Target, V-type proton ATPase subunit E from Bacillota (possibly a single domain of it): MLDEKMKLEEYFKEEIQRVSDIQISGIEREIEQIRKKTIASLEQSAQTEAGMLRETELREMQSEHAIALSRLHEDTNRKLMAKRKELNEAVFDEVKQRMLAYCESEAYKTMLLDKLDKLAEHAQEHAVLHMAKKDERYLKMLCERYGHGCVGEVDTSISIGGFLLACEDSGIVIDETFDTAIEEQRSWFYTNSGLFIK

Starting nanobody (VHH), numbered sequentially along the chain and not by an antibody scheme: QVQLQESGGGSVQAGGSLTLSCAASGYTDSIKAMGWFRQAPGKENEGVAAIYFTGNIITYADSVKGRFTISRDNAKDTVYLRMNSLKPEDTAIYYCASSFRREVPWEDYDYWGQGTQVTVSS

The site combined target strands carrying H130, L164 and G171 to D175 with neighboring loops and a helical stretch that included T180, E184 and S187. It offered hydrophobic side chains and exposed backbone amid many acidic residues. In the starting model, the nanobody's CDR2 lay over target L164, CDR3 made backbone hydrogen bonds with target V173 and D175, and binder K32 and R102 formed salt bridges with target E184. All structures and outcomes here are computed predictions, with no experiment behind them. Each mutant was compared with the reference, meaning the best design up to that point.

The first replacement was Y52N in CDR2, where the tyrosine packed against target L164, V173 and D175 and hydrogen-bonded to D175. This mutant scored far below the starting design. It could not be placed on the target with confidence, so no new contacts could be read. Asparagine can donate a hydrogen bond, but it probably lacked the reach and the broad ring surface to serve both the acid and the hydrophobic patch.

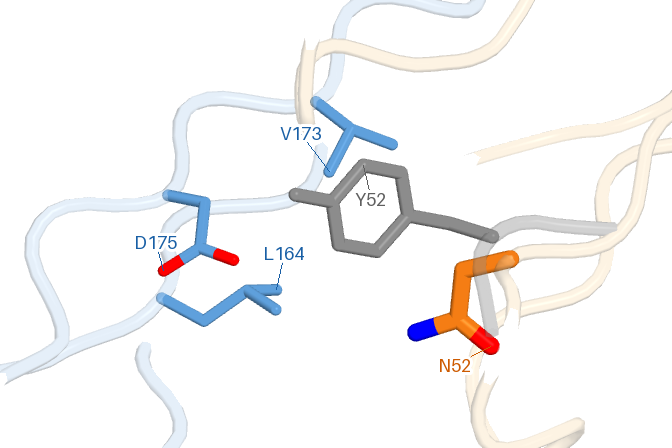
Y52N near target L164, V173 and D175, with the mutant laid onto the earlier design's pose, the old side chain gray, the new one orange and target residues blue. Throughout, dashed lines are the polar contacts of just the one model drawn; the description keeps to bonds found in a majority of the models.

In CDR3, E103H replaced a glutamate that rested on target I174, close to the like charge of target E176. The calculation rated the mutant about level with the reference, and it was not kept. Histidine still lay against I174 and hydrogen-bonded to E176, while binder W106 gained contact with target S170. Trading an apparent repulsion for a hydrogen bond brought no clear benefit, perhaps because the repulsion had cost little.

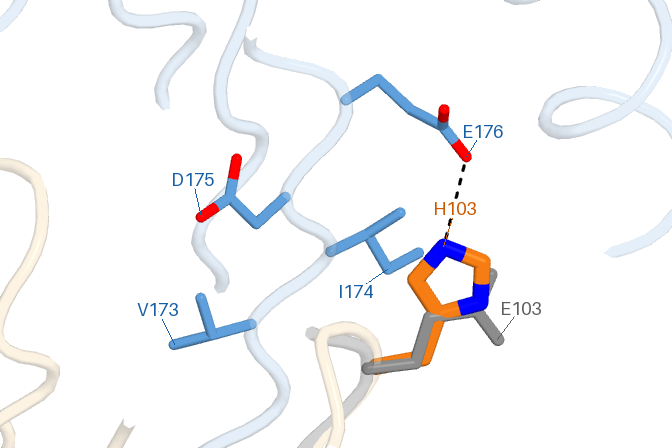
E103H alongside target V173, I174, D175 and E176.

P105T changed a CDR3 proline that only grazed target G171 and I172. The predicted gain was large, and this mutant became the reference. Threonine settled against I172, and binder I57 picked up contact with target V173. Proline restricts the backbone and lacks an amide hydrogen, so removing it may have let the loop fit the target strand more comfortably.

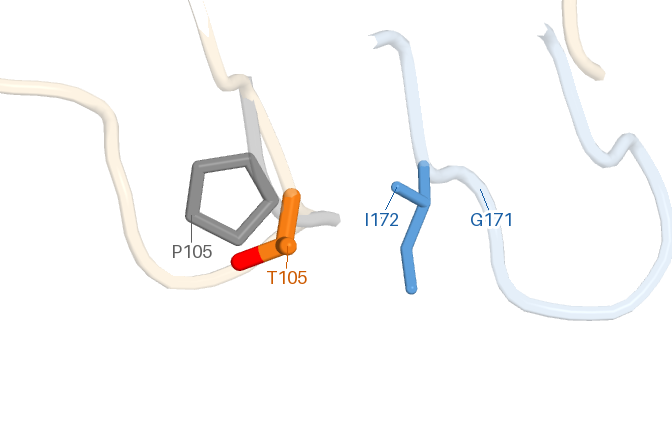
P105T next to target G171 and I172.

The CDR2 asparagine altered by N56G had no lasting contact with the target. The modelled interface deteriorated, and asparagine stayed. Glycine made no contact either, and the only shift was that binder E103 no longer sat near target E176, which does not account for a loss. The extra flexibility of glycine may have loosened CDR2.

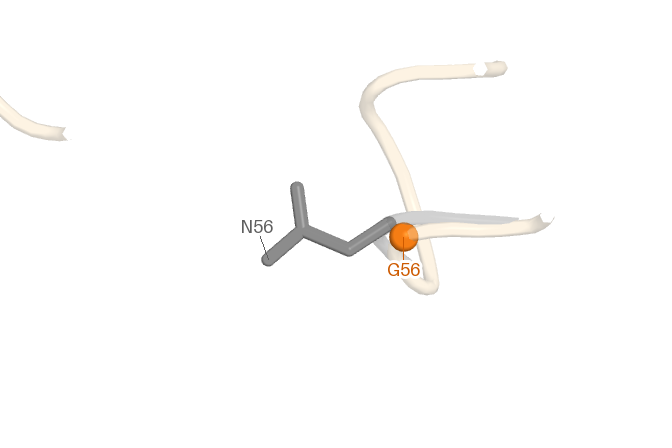
N56G, with no target residue near enough to be drawn.

V104I added a carbon to a CDR3 residue whose backbone hydrogen-bonded to that of target V173. The calculation strongly disfavored it, and the reference stood. Isoleucine kept the backbone bond and packed on V173, and new contacts formed between binder F53 and target T180, binder N56 and target D155, and binder W106 and the target's S170 backbone. However, binder Y52 lost its packing on V173, and binder T54 lost both target L164 and a hydrogen bond to target T180. The larger side chain plausibly crowded CDR2 out of position, at a cost the added contacts did not repay.

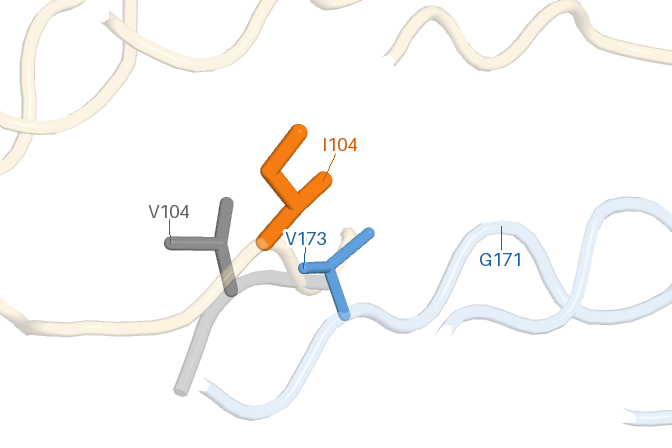
V104I beside target G171 and V173.

Farther along CDR3, D108S replaced an aspartate that made no consistent target contact. This mutant scored above the reference and took its place. Serine did not engage the target either, but CDR2 rearranged. Binder T54 left target L164 and T180 for S157, binder N56 hydrogen-bonded to target D155, and binder G55 lost its backbone bond to S157. These exchanges gave no clear explanation. Removing a negative charge near an acidic site may have helped, as might a change in the loop's preferred shape.

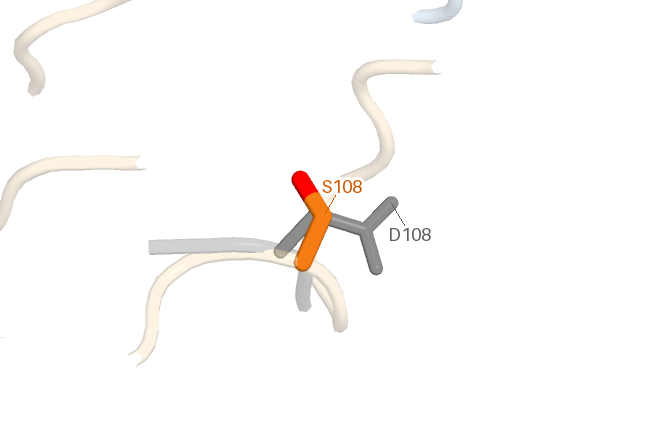
D108S, with no target residue within drawing range.

W106F came at a CDR3 tryptophan that, in the reference, hydrogen-bonded to the backbone of target S170. The result was a large predicted loss, and tryptophan was retained. Phenylalanine held no steady contact with the target, and binder R102 lost its packing on target A181. A phenyl ring is smaller than an indole and has no NH to donate, so the mutant probably lost a hydrogen bond, support for the CDR3 conformation, or both.

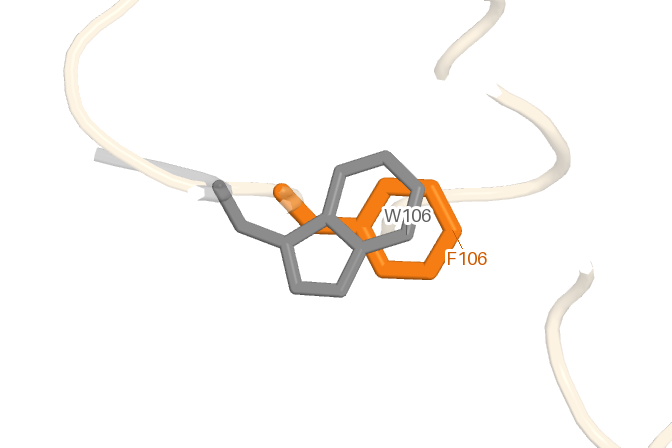
W106F, with the old binder laid onto the new pose and no target residue close enough to draw.

Back in CDR2, T54L replaced a threonine that now lay against target S157 alone. The modelled interface improved, making this mutant the reference. Leucine kept S157 and also reached target L164 and T177. Binder G55 recovered its backbone bond to S157 and binder I57 packed on target V173 again, although binder N56 lost its bond to target D155. The longer, nonpolar side chain appeared to fill the space beside L164 better than threonine had.

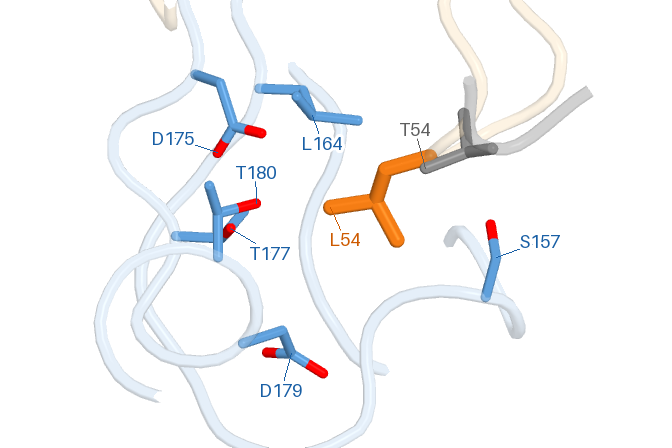
T54L among target S157, L164, D175, T177, D179 and T180.

T59I involved a CDR2 threonine that packed on target G171. The score hardly moved, so the replacement was not adopted. Isoleucine kept that contact and extended to target E168. Nonpolar surface set against a charged side chain probably offered little reward.

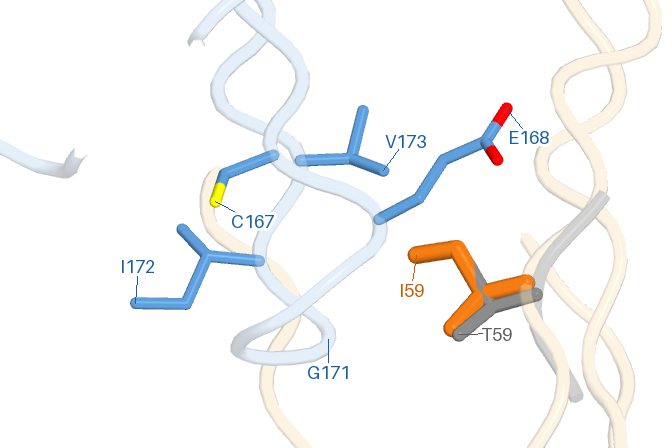
T59I facing target C167, E168, G171, I172 and V173.

In CDR1, D29L swapped out an aspartate with no persistent target partner. The calculation neither favored nor disfavored the mutant, and the reference remained. Leucine only brushed target S187 and Y190, probably burying too little surface to matter. Removing an acid was therefore not enough by itself to produce a predicted gain.

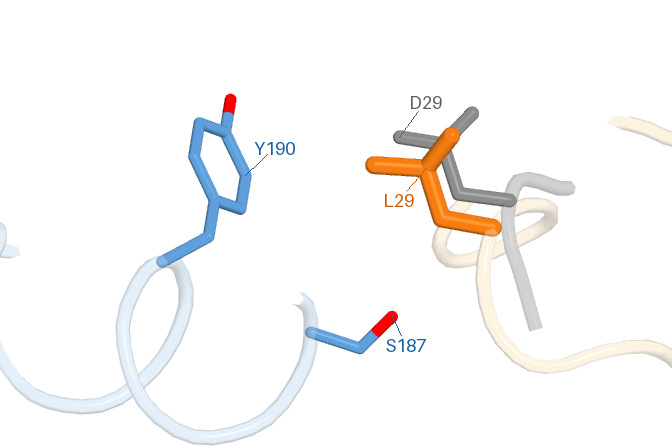
D29L near target S187 and Y190.

I58T put a polar side chain at a CDR2 position in marginal contact with target E168. It scored about the same as the reference and was set aside. Threonine was just as peripheral, and binder G55 lost its backbone bond to target S157. Neither that bond nor the isoleucine seemed essential.

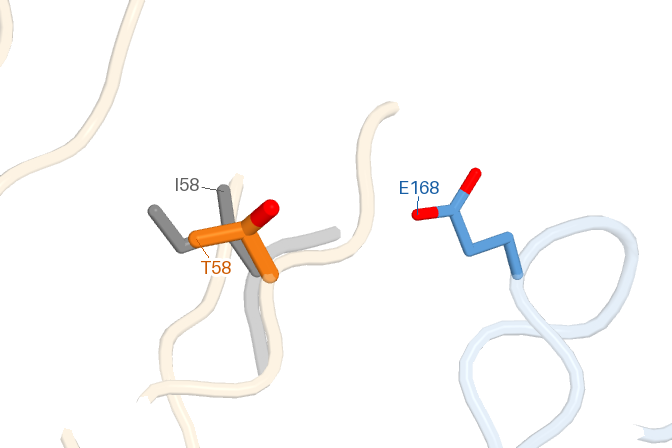
I58T beside target E168.

The CDR3 phenylalanine replaced in F100N made only slight contact with target E184. There was no appreciable predicted gain or loss, and the reference was unchanged. Asparagine had no stable target contact. Unlike the aromatic residues at binder positions 52 and 106, this ring apparently contributed little to the modelled interface.

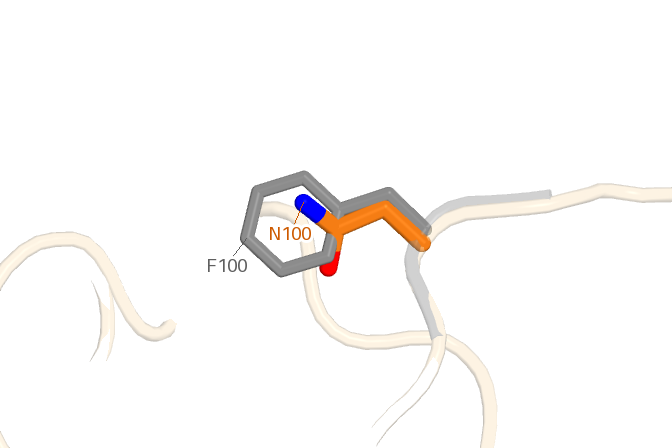
F100N, with no target residue near enough to appear.

G55S introduced a side chain where the CDR2 backbone hydrogen-bonded to target S157. The modelled interface held about steady, and glycine was kept. Serine bonded to target D155 instead, while binder I57 lost its packing on target H130 and A166. The new polar contact may have roughly balanced what was given up.

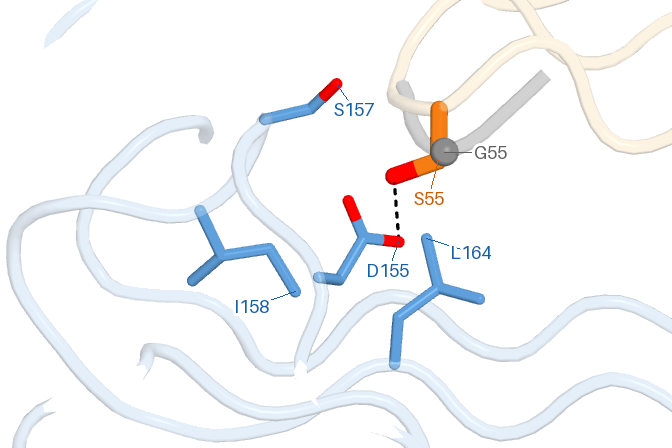
G55S with target D155, S157, I158 and L164.

T105D revisited CDR3 position 105, where threonine now only skimmed target G171 and I172. The mutant scored on a par with the reference and was not carried forward. Aspartate made the same faint contacts. Because such different side chains performed alike, the earlier gain here more likely came from removing proline than from anything particular to threonine.

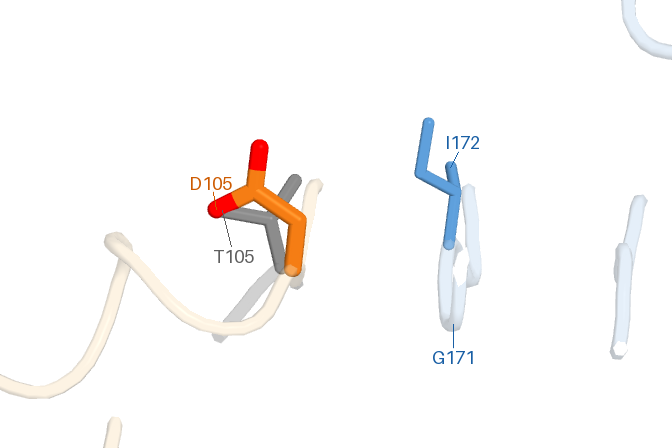
T105D next to target G171 and I172.

S30D changed a CDR1 serine that hydrogen-bonded to target S187. The prediction was essentially unchanged, and serine stayed. Aspartate preserved the bond, and binder R102 gained a salt bridge with target D175. Either side chain could apparently partner S187, and the extra salt bridge brought no net benefit.

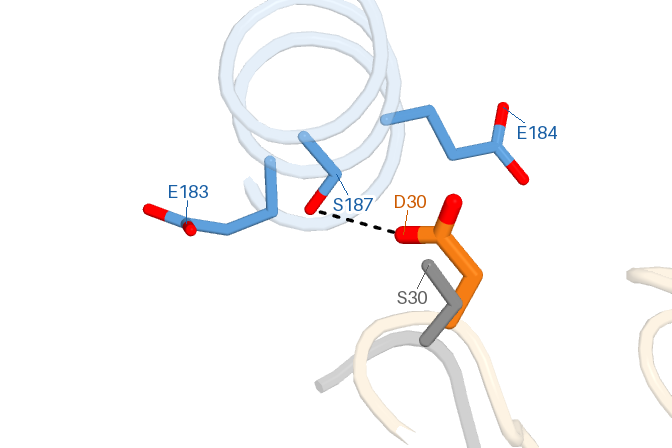
S30D near target E183, E184 and S187.

The best design overall carried P105T, D108S and T54L. It scored far above the starting nanobody and had a confidently predicted interface.

Final sequence: QVQLQESGGGSVQAGGSLTLSCAASGYTDSIKAMGWFRQAPGKENEGVAAIYFLGNIITYADSVKGRFTISRDNAKDTVYLRMNSLKPEDTAIYYCASSFRREVTWESYDYWGQGTQVTVSS

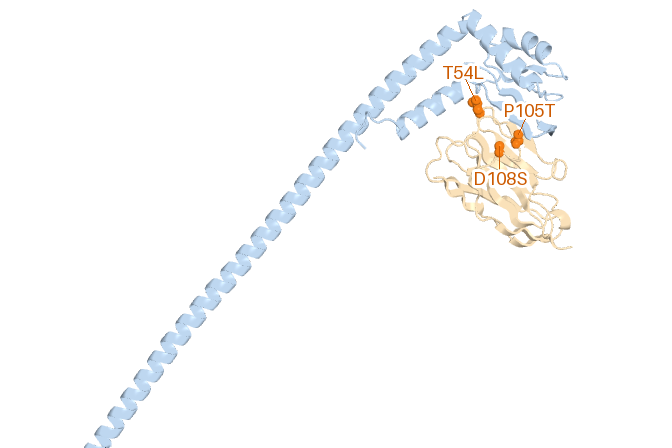
The final complex, with the target pale blue, the binder pale orange and the side chains that differ from the start shown as orange spheres.

For this target, the predictions favor a binder that covers the hydrophobic patch at L164 and V173 while pairing with the strand backbone at V173 and D175. In CDR2, that meant tyrosine at 52 to combine packing with a hydrogen bond to target D175, leucine at 54, and I57 lying across target H130, L164, A166 and V173. In CDR3, the models preferred the compact valine at 104, threonine or aspartate over proline at 105, and serine over aspartate at 108. They also preferred tryptophan at 106, although it held no steady target contact in the final model. Binder K32 and R102 supplied positive charge to target E184 in both the starting and final designs, but neither was varied.

The calculations argue against shrinking binder Y52 or W106, enlarging V104, or putting glycine at 56. The replacements tried at binder positions 29, 30, 55, 58, 59, 100 and 103 made little difference, and an added contact or a removed acid did not reliably bring a predicted gain.